Interviewer: What is the target, and where is the site?

Designer: It is YigI, a medium/long-chain acyl-CoA thioesterase from Rhodobacterales. The site lies mostly on beta strands and their adjoining loops. Every structure and binding effect here is computed, not measured.

Interviewer: The target sequence is: MPLTAADAQTFLPTGFAPWVRALNLTITGISPTGATLTMPITDDLARMGGIISGQALAAMADTAMVFACFGQMDGFKPVATTNLDTQFLRPGTGDLIRCDAEIVRAGKALIFARATMVALPSDKAVATATATFFVP

The starting binder, a nanobody, is: QLQLVESGGGLVQAGGSLRLSCTASGSVIGMGWFRQGPGKEREFVAYIVVADGGTYYADSVKGRFTISRDNAKNTLYLQMNSLKSEDTAVYYCAADDLFFIGRRVWGKGTRVTVSS

Predicted starting complex, target first:
């Protein structure tokens, strides 16, 4: 049975460190090609001027790409992030960040992924990321 | 292959109302409306997330436009009330594909003209 967004949402609080829950992530889609998550821009995550923190964006991207790996593997199998490279393109303001995480390549030992983060309502890209995951 | 069919555009007087529809042929993560006015770049109007029903609006349309979705018909609606001349644009339906993450599909657009 292919993983669903609901399955992934249920796994999030049990499969990730408690502080990740503070991001208030919602898994809105998951498939063999990737995952899509949203994160509200809250006072706890924003800095001066209502700008979402880079730390929140990086944590969102890492988490989203892990769920992309789960989609590709069709299961909540452990993976380890070996690198994460995040570029911040513009201040993230508004209501919500949407992260689209895509599988670039999946081998037996390594999975390569990328993510693009967009703010709503502006619909502008605010950050990008790439990561490599080790499959034990 | 995900395809979108819009309808509901037309000519309406300022202060009037219009309802746009868009039917998707496949599974989506979310759907939204964008518009492009004369001589302007395409801009975001509204978006609905399928998983939780969350809705998001551009500041220029808050309180006047309502986005909704009939899940059974895979159809997106935009109810546009209190229309202004600056709402004149081609309105495009967009959908984010569930099975090809990162792929956004666009409709061909439906014209809305608001006359004074």
């Amino acid at each position: 049975m292919p993983l669903t967004a609901a399955d992934a949402q249920t796994f999030l609080p049990t499969g990730f460190a408690p502080w990740v829950r503070a991001l208030n992530l919602t898994i809105t889609g998951i498939s063999p090609t990737g995952a899509t998550l949203t994160m509200p821009i809250t006072d706890d995550l924003a800095r001066m001027g209502g700008i979402i923190s880079g730390q929140a964006l990086a944590a969102m991207a890492d988490t989203a790409m892990v769920f992309a790996c789960f989609g590709q593997m069709d299961g909540f199998k452990p993976v380890a992030t070996t690198n994460l490279d995040t570029q911040f393109l513009r201040p993230g303001t508004g209501d919500l960040i949407r992260c689209d995480a895509e599988i670039v390549r999946a081998g037996k030992a390594l999975i390569f992924a990328r993510a693009t983060m967009v703010a709503l309502p502006s619909d502008k890209a605010v950050a990008t990321a790439t990561a490599t995951f080790f499959v034990p | 292959q995900l395809q979108l069919v819009e309808s509901g555009g037309g000519l309406v007087q300022a202060g009037g109302s219009l309802r746009l529809s868009c039917t998707a042929s496949g599974s989506v993560i979310g759907m939204g409306w964008f518009r492009q006015g004369p001589g302007k770049e395409r801009e975001f109007v509204a978006y609905i997330v399928v998983a939780d029903g969350g809705t998001y609006y551009a500041d220029s349309v808050k309180g006047r436009f309502t986005i909704s979705r009939d899940n059974a018909k895979n159809t997106l609606y935009l109810q546009m009330n209190s229309l202004k001349s600056e709402d004149t644009a081609v309105y495009y339906c967009a959908a984010d594909d569930l099975f090809f993450i990162g792929r956004r599909v666009w409709g061909k657009g439906t014209r809305v003209t608001v006359s004074s």

Numbering runs sequentially along each chain, with no antibody scheme. Would the binder mutation R104I make a better candidate?

Designer: Probably not; it looks worse. Binder R104 forms a salt bridge with target D123, despite lying near the target's positive R98. Isoleucine leaves no reliable pose, suggesting that the bridge outweighs the repulsion.

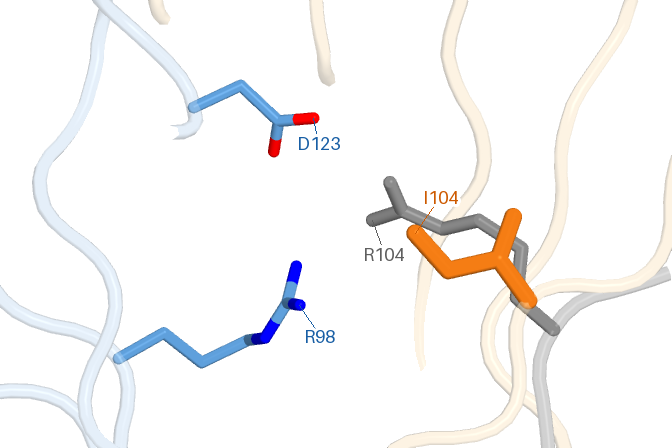
R104I laid onto the earlier pose, with the old side chain gray, the new one orange, and target R98 and D123 blue. Only one of the repeated predictions is pictured each time, with dashes for its possible hydrogen bonds; the text follows the consensus of the predictions, so the two can differ.

Interviewer: Does L98R undermine what the current lead already does well?

Designer: Yes, it is predicted to. Binder L98 makes a backbone hydrogen bond to target S31. Arginine could make that bond too, but this candidate's placement is uncertain, so the contacts don't explain the loss.

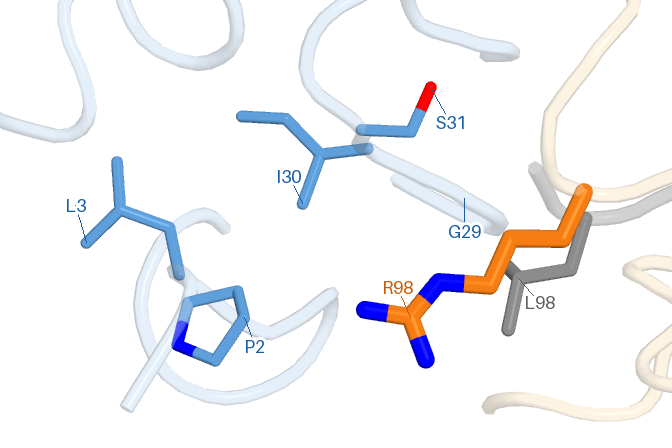
L98R with target P2, L3, G29, I30 and S31.

Interviewer: If Y56F were adopted, would it be worth keeping?

Designer: No, predicted binding declines. Binder Y56 rests against target L96 and L120, while phenylalanine gives no dependable arrangement. Only the hydroxyl is removed, so it seems to matter.

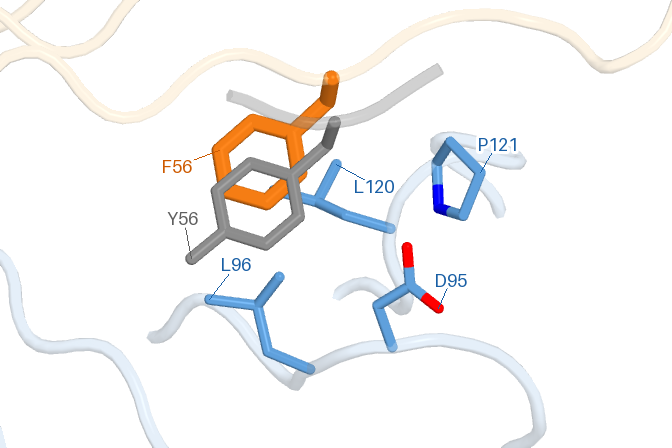
Y56F with target D95, L96, L120 and P121.

Interviewer: Does binding rise after Y47F?

Designer: No, it is expected to fall. Binder Y47 only grazes target R98 and L120, and the mutated complex is unresolved. Such light contacts offer no clear explanation.

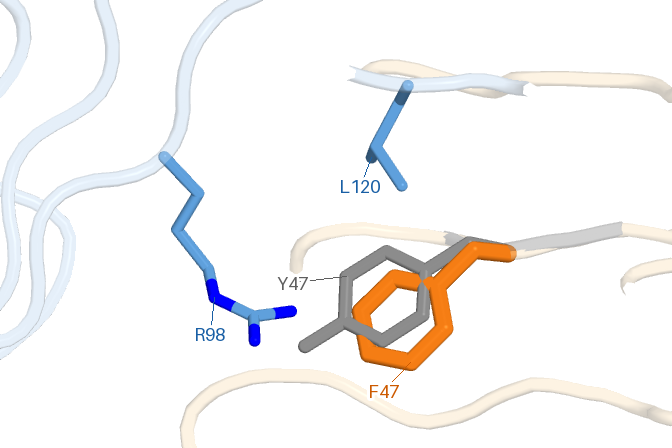
Y47F laid onto the earlier pose, with target R98 and L120.

Interviewer: Which way does D96T shift affinity?

Designer: Downward; predicted affinity drops. Binder D96 forms a salt bridge with target R98. Neutral threonine yields no settled pose, plausibly because that charge pairing is gone.

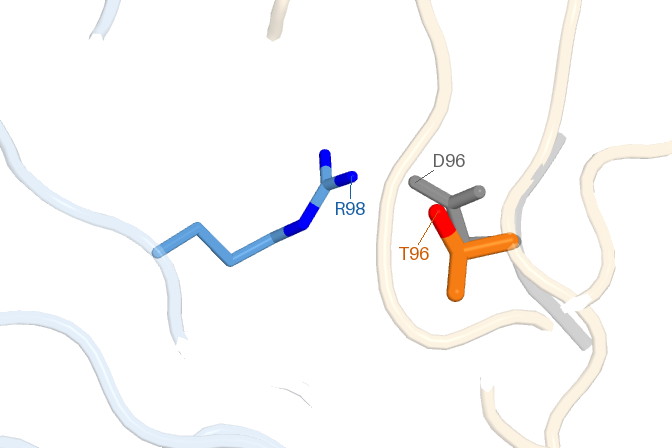
D96T overlaid on the earlier pose, beside target R98.

Interviewer: What is the impact of G102R on binding strength?

Designer: Modelled strength decreases. Binder G102 brushes target D100 and E102. Arginine might seem suited to those acids, yet the candidate cannot be placed confidently. Perhaps there is little room for a side chain.

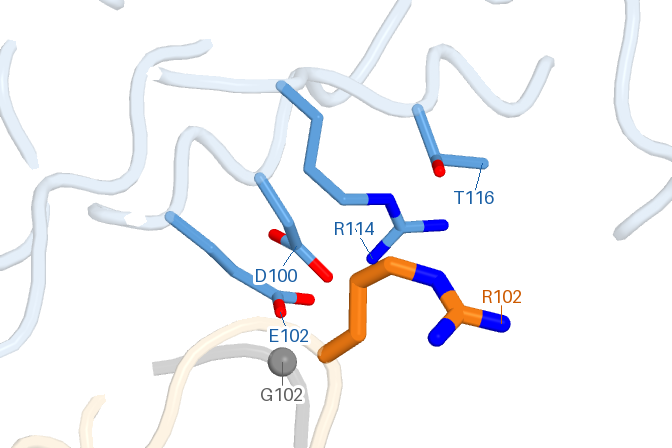
G102R on the earlier pose, with target D100, E102, R114 and T116.

Interviewer: Would G102N make the binder better?

Designer: Probably not; it looks worse. Asparagine is smaller than arginine and neutral, but glycine's light contact with the target acids again gives way to an uncertain pose. Glycine's size or backbone freedom may be what counts.

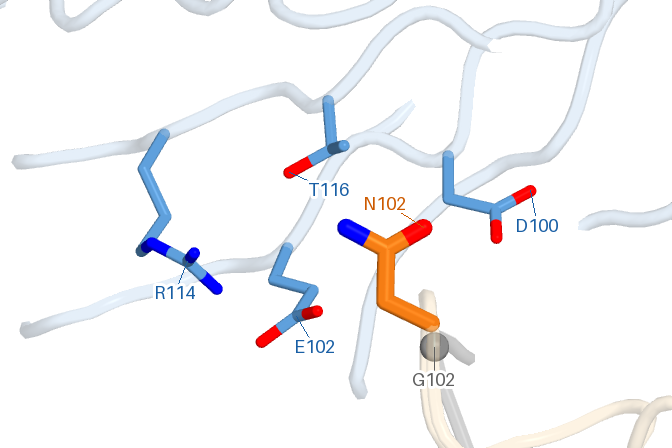
G102N on the earlier pose, with target D100, E102, R114 and T116.

Interviewer: Does R104N undermine the current lead?

Designer: Yes, it weakens predicted binding. Asparagine cannot replace the salt bridge to target D123, and no trustworthy pose emerges. Taken with isoleucine, this suggests the position needs arginine's charge or reach.

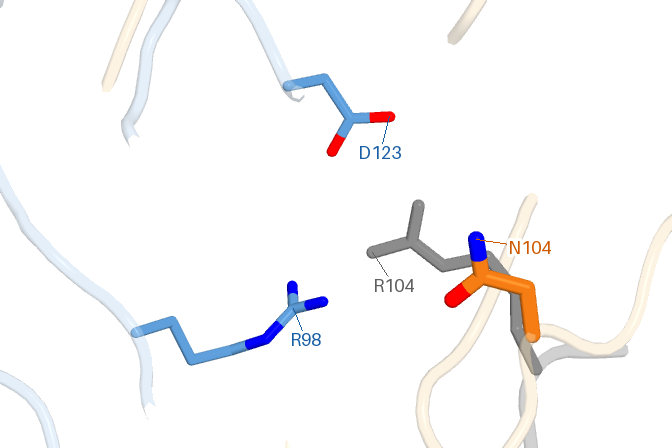
R104N laid onto the earlier pose, with target R98 and D123.

Interviewer: Would A51V be worth keeping for binding?

Designer: Yes, predicted binding improves greatly, and this becomes the current lead. Both residues sit against target T28. Valine's two extra methyl groups probably cover the nonpolar part of that threonine more fully.

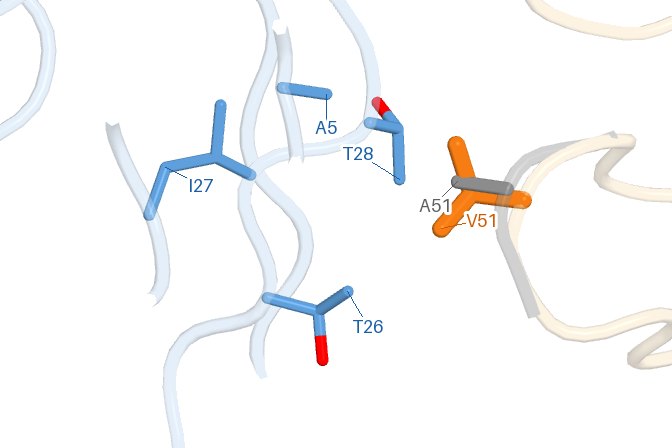
A51V with target A5, T26, I27 and T28.

Interviewer: Tell me whether binding rises after V49I.

Designer: Yes, it rises in the prediction, so the current lead now carries V49I and A51V. Binder position 49 meets target T28 before and after; isoleucine's extra carbon may tighten the fit.

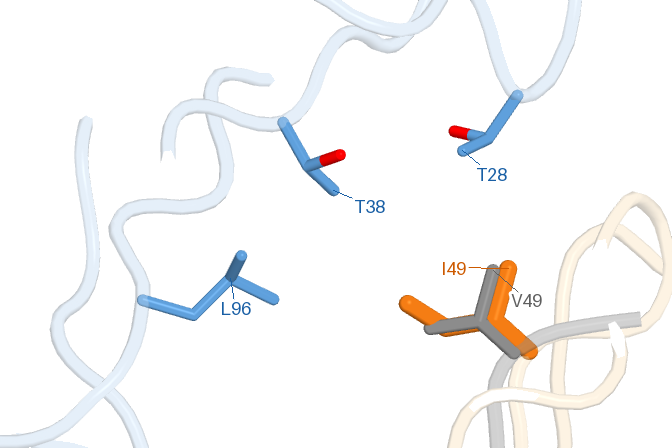
V49I with target T28, T38 and L96.

Interviewer: Predict the direction in which V51L moves affinity.

Designer: Downward; computed affinity drops sharply. Leucine still contacts target T28, so the contact alone doesn't explain it. Compact valine, branching close to the backbone, presumably fits where longer leucine sits awkwardly.

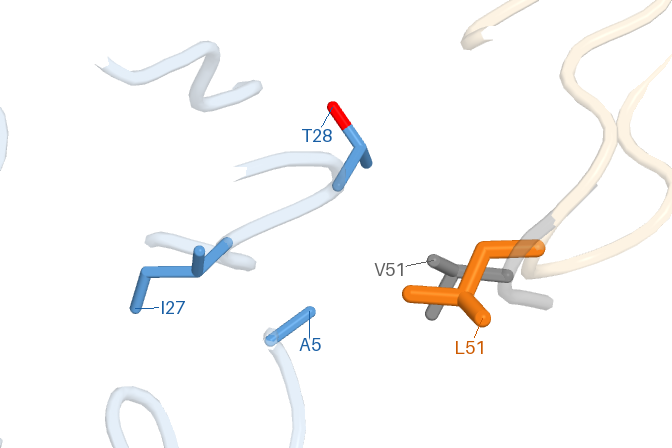
V51L with target A5, I27 and T28.

Interviewer: How does F100T affect binding strength?

Designer: Predicted strength is about the same. Either residue just skims target T33, so the ring appears dispensable here. Binder F99 loses a backbone hydrogen bond to target S31 without evident cost. The current lead keeps F100.

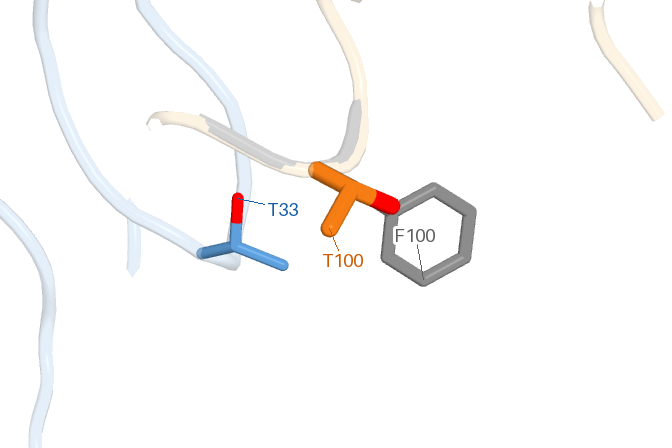
F100T beside target T33.

Interviewer: Would I101P improve the binder?

Designer: Probably not; it looks far worse. Binder I101 hydrogen-bonds through its backbone to target T33 and nestles against T33, G34, A35 and D100. Proline leaves the pose in doubt. It lacks an amide hydrogen and constrains the backbone, which could disrupt that whole patch.

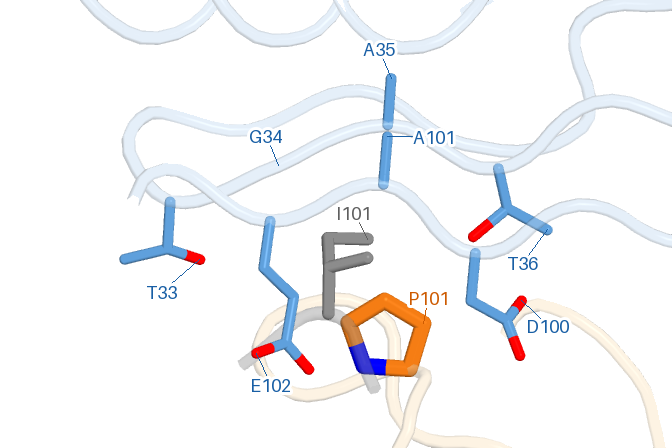
I101P with target T33 through T36 and D100 through E102.

Interviewer: Does G102D undermine what the current lead does well?

Designer: Yes, severely, by prediction. Glycine's glancing contact with target D100 and E102 gives way to no clear pose. Repulsion may contribute, but positive and neutral replacements also lose, pointing to a need for glycine itself.

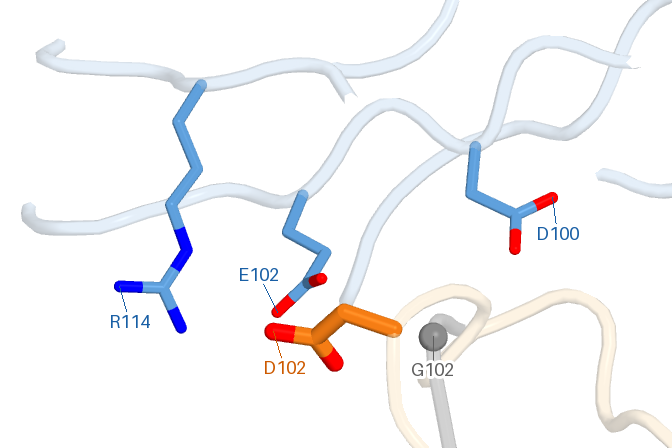
G102D on the earlier pose, with target D100, E102 and R114.

Interviewer: If Y56L were adopted, would it earn its place?

Designer: No, expected binding declines steeply. In the current lead, binder Y56 lies against target D95, L96 and L120; with leucine, placement is unreliable. Given the phenylalanine result, this mixed surface seems to favor a ring with a polar tip.

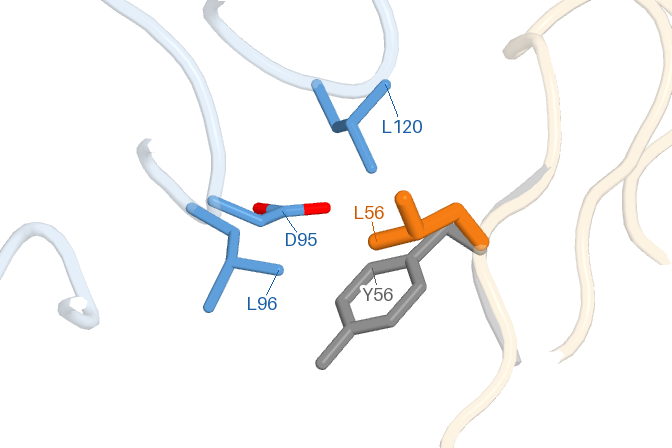
Y56L overlaid on the earlier pose, with target D95, L96 and L120.

Interviewer: Does binding go up after I49T?

Designer: No, modelled binding falls a long way. Binder I49 leans on target T28, whereas threonine gives no convincing pose. Threonine branches similarly but is smaller and polar, so nonpolar bulk probably matters.

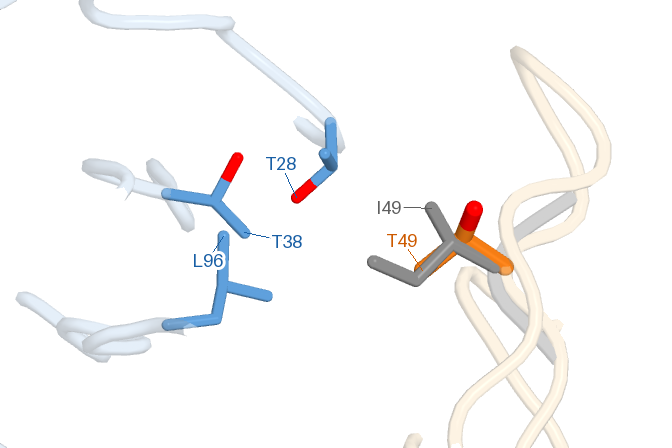
I49T on the earlier pose, with target T28, T38 and L96.

Interviewer: In which direction does V51Q take affinity?

Designer: Downward; the predicted drop is large. Valine sits against target T28, but the glutamine candidate has no assured placement. A long, polar side chain seems ill suited to a spot favoring a compact hydrophobic one.

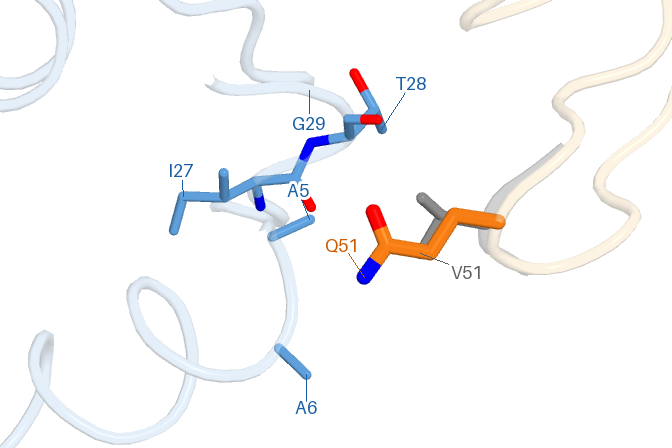
V51Q on the earlier pose, with target A5, A6, I27, T28 and G29.

Interviewer: What does I29N do to binding strength?

Designer: Predicted strength increases, making this the current lead. Binder I29 contacts target T28 and T36, while asparagine keeps only T36. Binder F99 and F100 gain packing against target T33, and binder I101 trades its packing on target T33 for T36. Binder L98 loses its backbone hydrogen bond to target S31. The benefit may come from this loop resettling, though no single contact explains it.

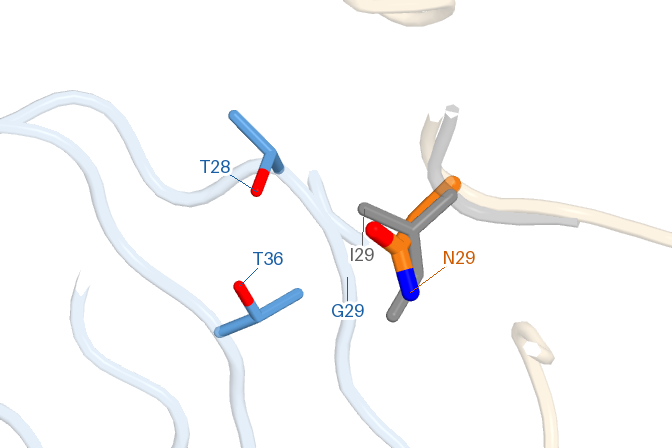
I29N with target T28, G29 and T36.

Interviewer: Which candidate is best overall?

Designer: The one combining I29N, V49I and A51V. It is predicted to bind far better than the start, with a confidently modelled interface.

Its sequence is: QLQLVESGGGLVQAGGSLRLSCTASGSVNGMGWFRQGPGKEREFVAYIIVVDGGTYYADSVKGRFTISRDNAKNTLYLQMNSLKSEDTAVYYCAADDLFFIGRRVWGKGTRVTVSS

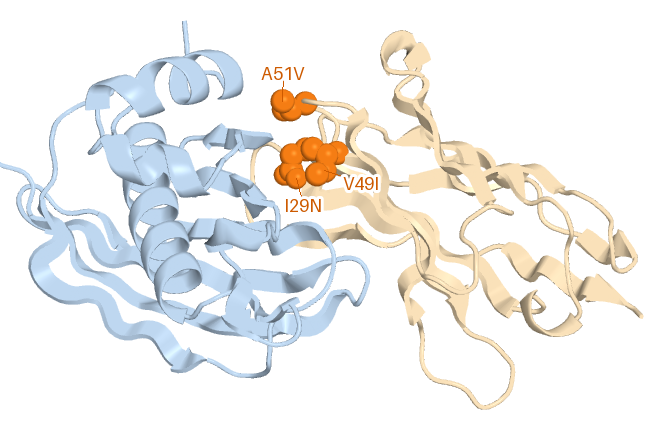
The whole final complex, with the target pale blue, the binder pale orange, and the side chains changed by I29N, V49I and A51V as orange spheres.

Interviewer: What does this target want from a binder?

Designer: The predictions favor closely sized hydrophobic side chains against target T28: isoleucine at binder position 49 and valine at 51. Nearby, they prefer asparagine to isoleucine at binder position 29, beside target T36.

They also favor tyrosines at binder positions 47 and 56, around target L120, and binder R104 paired with target D123. Binder F99 and I101 supply backbone hydrogen bonds to target T33, with L98 and G102 best retained in that binder loop. Binder D96 is preferred to threonine, although its starting salt bridge is not among the final contacts. Binder F34 and F44 also meet target D123, but remain untested.

The predictions argue against removing those charges or tyrosine hydroxyls. On the binder, they also disfavor threonine at 49, longer side chains at 51, arginine at 98, proline at 101 and every side chain tried at 102.